User: The site on the target, a clostridial ribosomal protein eL8/eL30/eS12/Gadd45 domain-containing protein, features a phenylalanine on a helix, with lysines nearby. An 84-residue minibinder covers it.

The target is: MKNKFLAMLGFAQKSGNVINGDELVEKALYRGKISLVIISEDASKAIIKKYSFKCNELGIRCIISFDREILSGAIGKNNRTLYGIKNKKFSRELIKIYDSNGDS

The starting binder is: SAEKELERELNKELKKFLKEAKSKEEKEIFKKFTKKQIKLFKKYGIPESIEEAKEILVTMLDIIRDAFNNKDEDFNFERLLEDD

Predicted starting complex, target first:
Amino acid sequence: MKNKFLAMLGFAQKSGNVINGDELVEKALYRGKISLVIISEDASKAIIKKYSFKCNELGIRCIISFDREILSGAIGKNNRTLYGIKNKKFSRELIKIYDSNGDS
Amino acid sequence: SAEKELERELNKELKKFLKEAKSKEEKEIFKKFTKKQIKLFKKYGIPESIEEAKEILVTMLDIIRDAFNNKDEDFNFERLLEDD
């Protein structure tokens, strides 16, 4: 599950379907462009609280999992804690992978 | 060898997608992506099992098929198929 999730996240990045950063993710979320938000467990409490609330209001899934090194490494970057996923199909597949093994 | 068995099994999955492909362009995307993915598995390591590798490829090809057939403008096929 972890390997499949991270491989899929890297695939999403390579295909142009991942957005990083508070400002960019917030803007895209408001415009209805994001179908899934992923936050590292070691993100700031402020970021986790902000996006947990916004995603709940918008009916958008929010996954809080992995540390920033694992997530950013999967997309070939460093020190990224916040990820917006644009494509609905990508979002559904990532959610399915995560939920099928939920506690991994 | 494990690498030869991996290649055979992944190409079997590719053939299933090729049979259902609606255009020559779609077929070429599937072929090119599968070759790239096999190279990545060989270079960076085969997943825990060949079954996991098959599941990963099938999921990725299904997403590619959906993006291609729905003409998803935000999906960057060229960047996806580039050699890194």

How should I read the changes?

Expert: Every structure and binding effect here is a computed estimate, and none is measured. Changed residues belong to the binder, and the partners they touch, such as that phenylalanine, F11, to the target. Each variant is built on and compared with the incumbent, the best design so far.

User: Take F33L, I63M and R79K. F33 rests on F11, I63 on F11, K89 and F90, and R79 lies against K14, hydrogen-bonding to the Q13 and K14 backbone.

Expert: The variant is predicted to bind worse. L33 still meets F11 and M63 adds M8 and E93, but K79 keeps only the Q13 bond. The salt bridge to K89 passes from binder D62 to D66. Wider reach may not mean better fit.

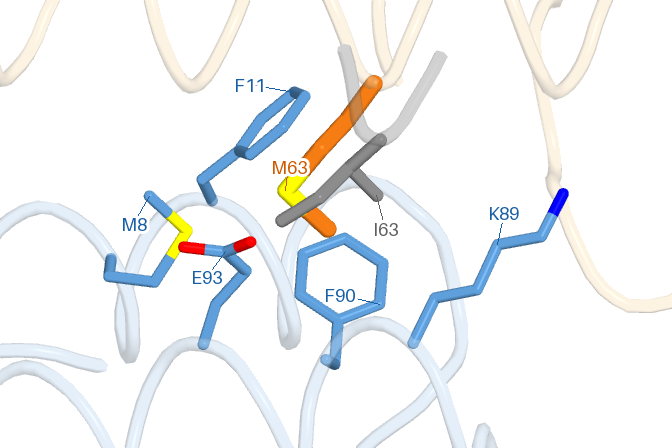
I63M beside target M8, F11, K89, F90 and E93, with the old side chain gray, the new orange and the target blue. These views use one predicted model apiece and draw its polar contacts as dashes; some don't hold up in repeat predictions, and the text doesn't count them.

User: What about E52L, D74T and R79W? E52 grazes M1 and K4, D74 grazes S15, G16, N17 and K86, and R79 holds the backbone.

Expert: This is inferior by the score. L52 leans on K4, T74 stays peripheral, and W79 gains F11 but drops the Q13 bond. Removing two carboxylates near target lysines may be costly.

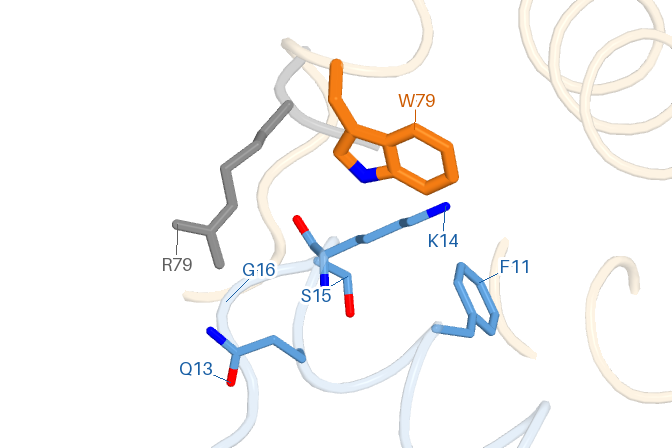
R79W with target F11, Q13, K14 and S15.

User: And E3I, F30Y and M60A? Only M60 has steady partners: A7, M8 and F11.

Expert: They are predicted to be neutral, so the incumbent stays. A60 keeps just F11, which binder I56 now also reaches, perhaps compensating.

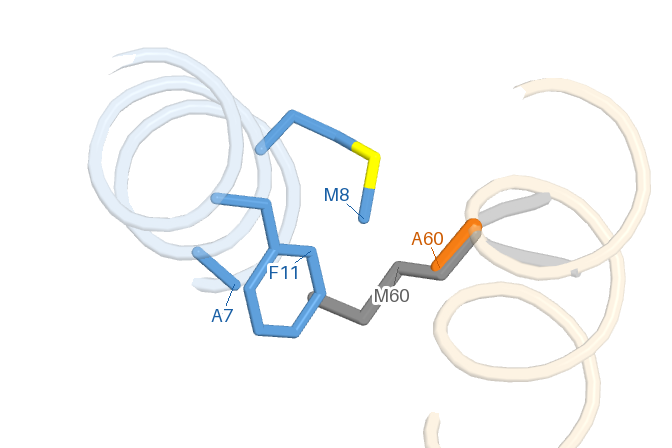
M60A with target A7, M8 and F11.

User: Consider E52Y, T59E and M60Y. E52 skims K4, T59 sits against M8 and E93, and M60 covers A7, M8 and F11.

Expert: The set is predicted to be severely damaging. Y52 touches K4, and Y60 touches M8 and F11. E59 forms a salt bridge with K4 but lies near the negative E93. Repulsion there, or crowding by the tyrosines, could be responsible.

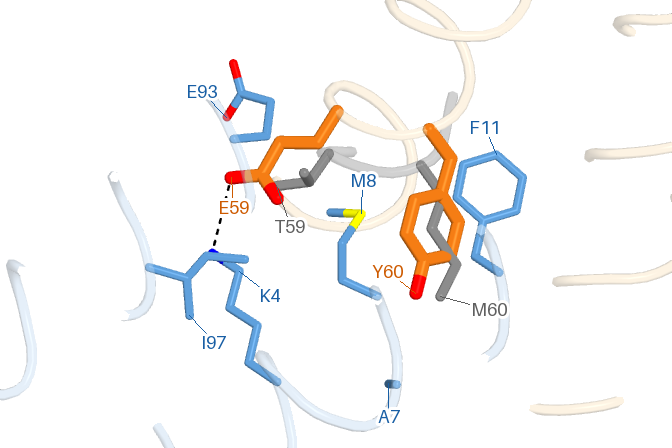
M60Y and T59E with target K4, M8, F11 and E93.

User: How about I63L, D74Y and N76Q? I63 meets F11, K89 and F90, D74 brushes S15 through N17 and K86, and N76 bonds backbone to backbone with S15.

Expert: Predicted binding is much worse. L63 keeps the same partners, Y74 brushes only S15, and Q76 retains the bond while pressing on S15 and G16. Binder R79 loses its K14 bond. Such modest shifts hardly explain the drop.

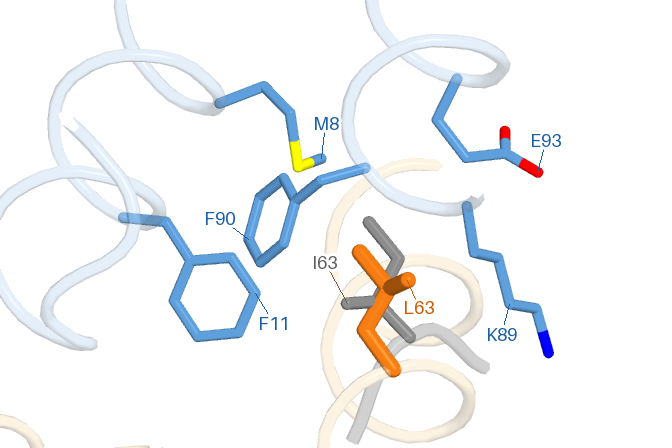
I63L with target F11, K89 and F90.

User: What of E48M, E52D and I56V? E48 has no steady partner, E52 barely reaches M1 and K4, and I56 rests on K4.

Expert: Together they are predicted to be beneficial, and this becomes the incumbent. M48 lies against N3 and K4, D52 forms a salt bridge with K4, and V56 keeps K4. Binder P47 gains a backbone hydrogen bond to N3. A closer hold on the target's N-terminal end probably helps, though the credit cannot be divided.

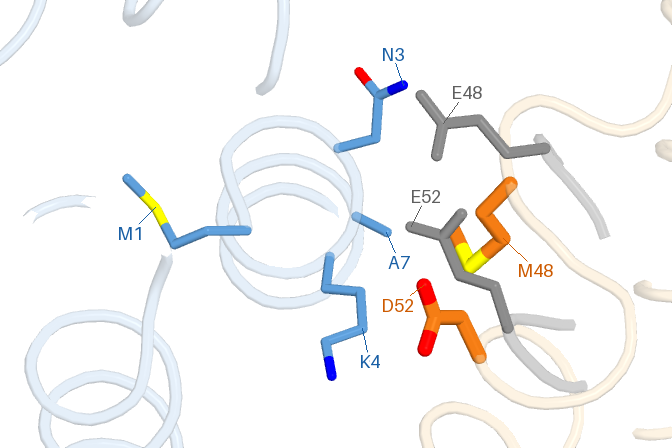
E52D and E48M with target M1, N3, K4 and A7.

User: Suppose I63M, R79Q and L80H. I63 contacts F11, K89 and F90, R79 bonds to Q13 and K14, and L80 touches F11 and K14.

Expert: That is far inferior by the score. M63 again spreads to M8 and E93, Q79 touches K14 without the bonds, and H80 leaves F11. A polar ring may be a poor substitute for leucine against phenylalanine.

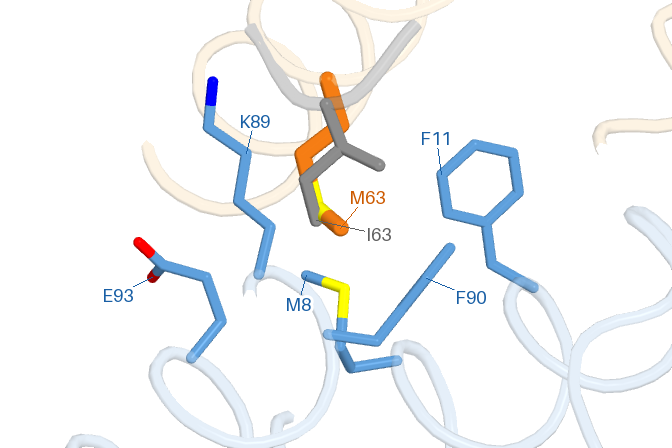
I63M with target M8, F11, K89, F90 and E93.

User: And M60V, N76D and R79E? M60 covers A7, M8 and F11, N76 holds S15, and R79 holds Q13 and K14.

Expert: These are predicted to be tolerated, without displacing the incumbent. V60 keeps M8 and F11, and D76 keeps S15. E79 touches K14 without the backbone bonds, so those seem dispensable here. Binder Q37 and V56 pick up F11, while M48 loses its contacts.

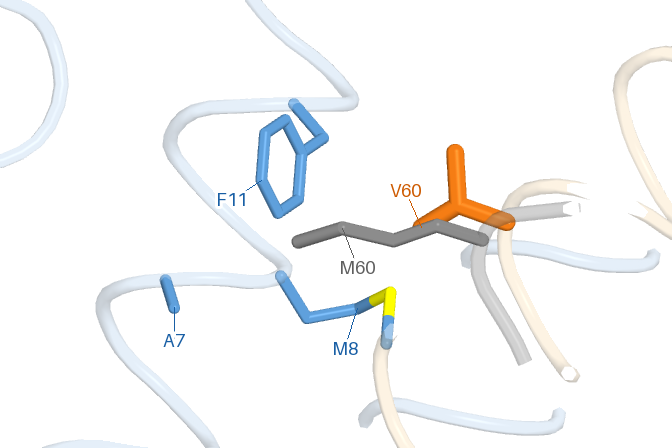
M60V with target A7, M8 and F11.

User: What about D62E, I63S and N76R? D62 pairs with K89, I63 meets F11, K89 and F90, and N76 holds S15.

Expert: The combination is predicted to be deleterious. E62 keeps the salt bridge and R76 the backbone bond, adding G16. S63 loses K89, and binder D66 and F75 lose K89 and F11 respectively. Small, polar serine probably fills this hydrophobic spot poorly.

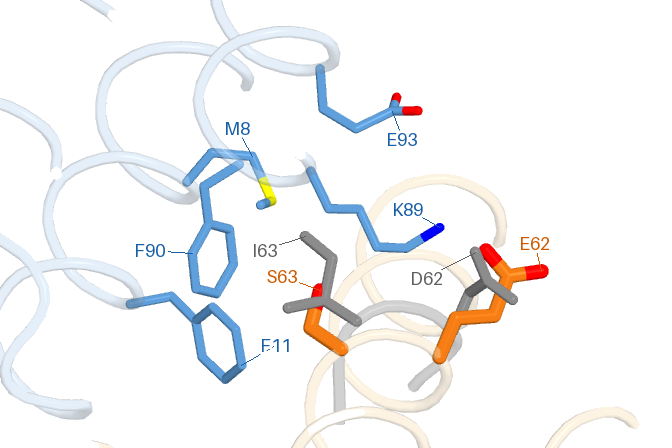
I63S and D62E with target F11, K89 and F90.

User: Take D66P, D74Y and D84P. D66 rests on K89, D74 skirts S15 through N17 and K86, and D84 pairs with K14.

Expert: The variant is predicted to bind far worse. Neither proline keeps a steady contact, Y74 remains marginal, and binder D62 loses its bridge to K89. Proline may distort the helix at 66, and three negative charges vanish near target lysines.

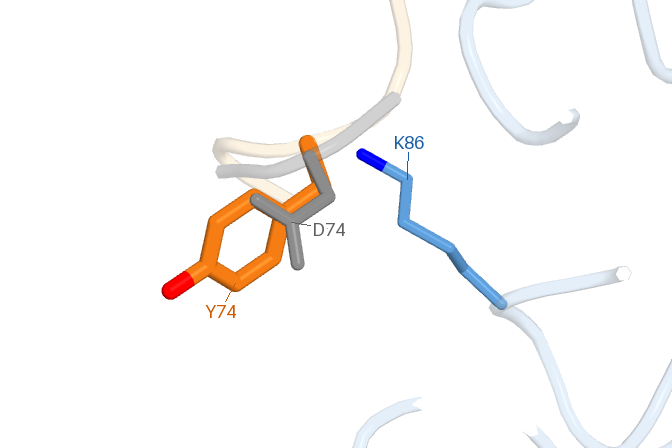
D74Y with target K86.

User: How do F33L, M48A and V56F fare? F33 touches F11, M48 touches N3 and K4, and V56 touches K4.

Expert: They are predicted to be strongly deleterious. L33 and A48 lose their partners. F56 spreads over K4, A7 and M8, while binder P47 and D52 let go of N3 and K4. The large ring may wedge this end apart.

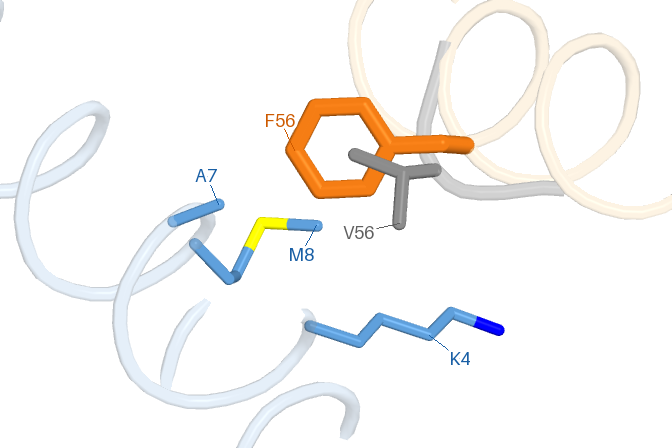
V56F with target K4, A7 and M8.

User: And K24E, L57N and N70T, where no old residue steadily touches the target?

Expert: This variant is superior by the score and becomes the incumbent. The new residues make no steady contact either. Binder Q37 and V56 gain F11 as I63 and I64 leave it, and M60 trades A7 for F90. An indirect repacking is plausible, but the contacts give no clear cause.

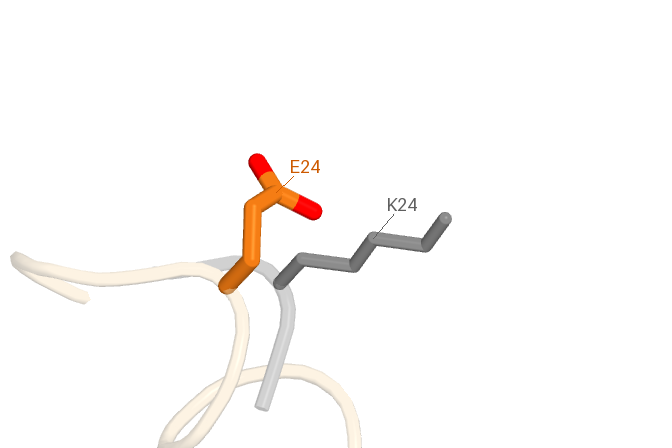
K24E, with no target residue close enough to draw.

User: Consider V56P, I63Q and D72R. V56 touches K4 and F11, I63 touches K89 and F90, and D72 hydrogen-bonds to N87.

Expert: The prediction is for much worse binding, and the binder cannot be placed reliably. Proline could disrupt the helix, glutamine brings polarity beside F90, and arginine reverses a charge near target lysines. Any of these might contribute.

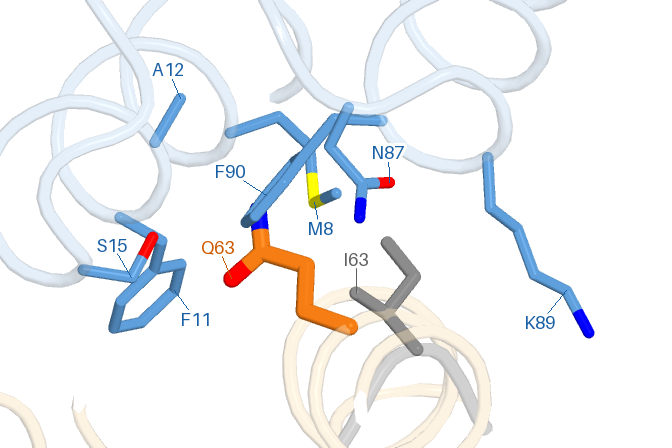
I63Q overlaid on the incumbent's pose, with target F11, N87, K89 and F90.

User: What of E7S, T59S and D84N? E7 has no steady partner, T59 meets M8 and E93, and D84 pairs with K14.

Expert: The predicted effect is neutral, leaving the incumbent in place. S59 keeps both partners and hydrogen-bonds to E93, while N84 only grazes K14. Either the lost salt bridge matters little or the new bond offsets it.

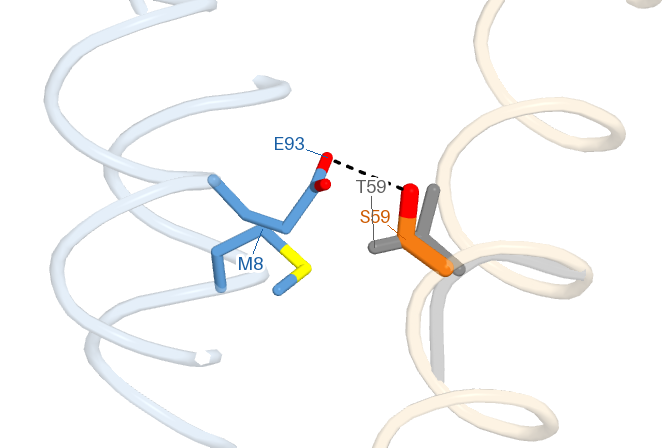
T59S with target M8 and E93.

User: And M60V, N76D and D84N? M60 now covers M8, F11 and F90, N76 holds S15, and D84 bridges to K14.

Expert: The score puts this about level with the incumbent, which stays. V60 gives up F90, D76 keeps S15, and N84 loses K14, while binder D66 gains a salt bridge with K89. The S15 bond uses backbone atoms, which probably explains why it survives substitution.

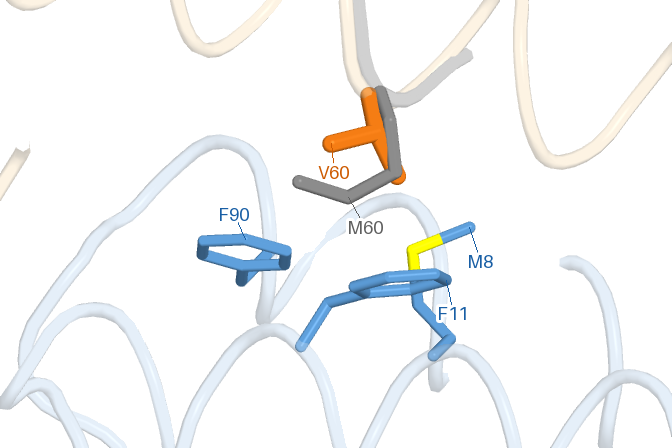
M60V with target M8, F11 and F90.

User: Suppose M60F, I63N and F75A. All three old residues touch F90; M60 also meets M8 and F11, I63 meets K89, and F75 meets S15.

Expert: This is predicted to be highly damaging, and no dependable binding arrangement emerges. Altering all the hydrophobic cover of F90 at once probably undermines the interface core.

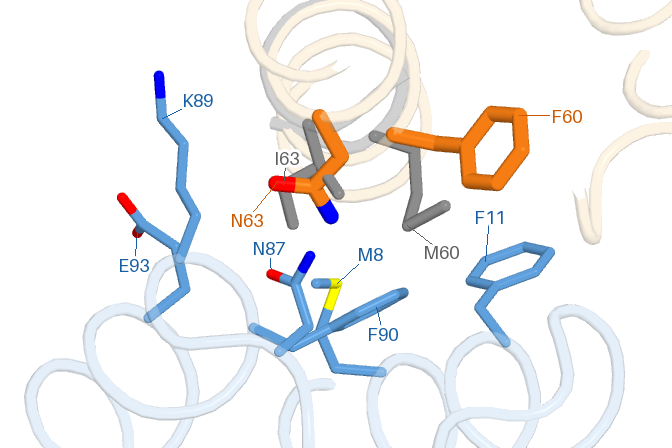
M60F and I63N overlaid on the incumbent's pose, with target M8, F11, K89 and F90.

User: How about F41Y, D52E and V56I? F41 has no steady partner, D52 rests on K4, and V56 on K4 and F11.

Expert: The changes are predicted to be tolerated, and the incumbent remains. E52 merely grazes M1, and I56 keeps both partners. Apparently neither D52 nor V56 is essential in this background.

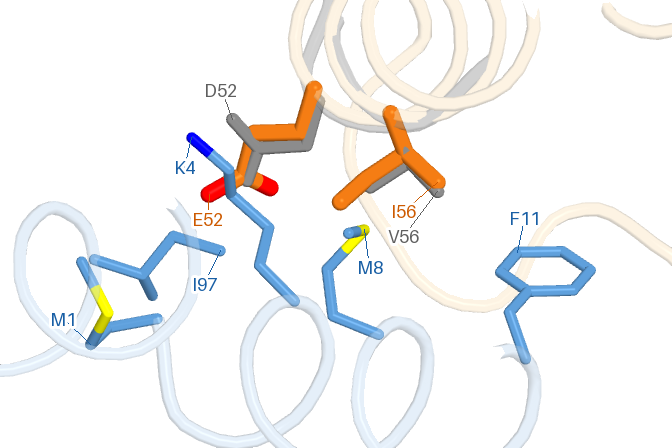
V56I and D52E with target M1, K4, M8 and F11.

User: And F33V, V56I and D66E? F33 touches F11, V56 touches K4 and F11, and D66 touches K89.

Expert: Here the score is markedly inferior. V33 loses F11, I56 adds M8, and E66 forms a salt bridge with K89. Binder M60 loses M8, and N76's packing against S15 loosens. Since V56I was tolerated before, suspicion falls on the other two, especially the missing aromatic ring.

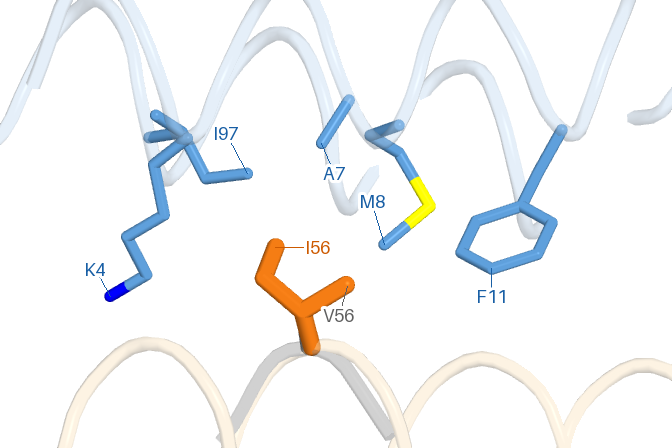
V56I with target K4, M8 and F11.

User: Which design is best overall?

Expert: The one carrying E48M, E52D and I56V plus K24E, L57N and N70T. It is predicted to bind far better than the start, with a confidently modelled interface.

Its sequence is: SAEKELERELNKELKKFLKEAKSEEEKEIFKKFTKKQIKLFKKYGIPMSIEDAKEVNVTMLDIIRDAFNTKDEDFNFERLLEDD

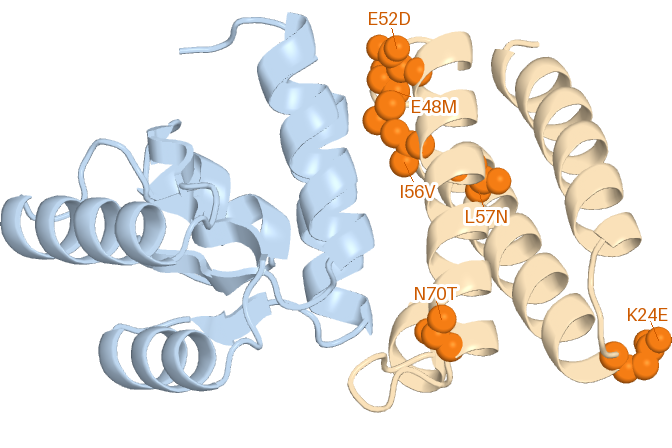
The final complex, with the target pale blue, the binder pale orange and side chains that differ from the start as orange spheres.

User: What does this target want from a binder?

Expert: The predictions favor a fitted hydrophobic cover over target M8, F11 and F90, supplied by binder F33, V56, M60, I63, F75 and L80. Every variant replacing F33 or I63 ranks lower, though always with other changes present. Position 56 accepts valine or isoleucine, 60 a small or flexible nonpolar side chain, and 59 threonine or serine beside target E93.

Around that core, they favor binder P47 and M48 near target N3, acidic side chains at 52 and 55 near K4, D62 and D66 near K89, and D72 near N87. Binder 76 suits asparagine or aspartate, its backbone bonded to target S15, while the polar links from binder 79 and 84 to target K14 appear negotiable.

The changes to avoid, judging from combined variants, are aromatic rings at binder 56, 60 or 74, polar residues at 63, proline at 56 or 66, and a negative charge at 59 facing target E93.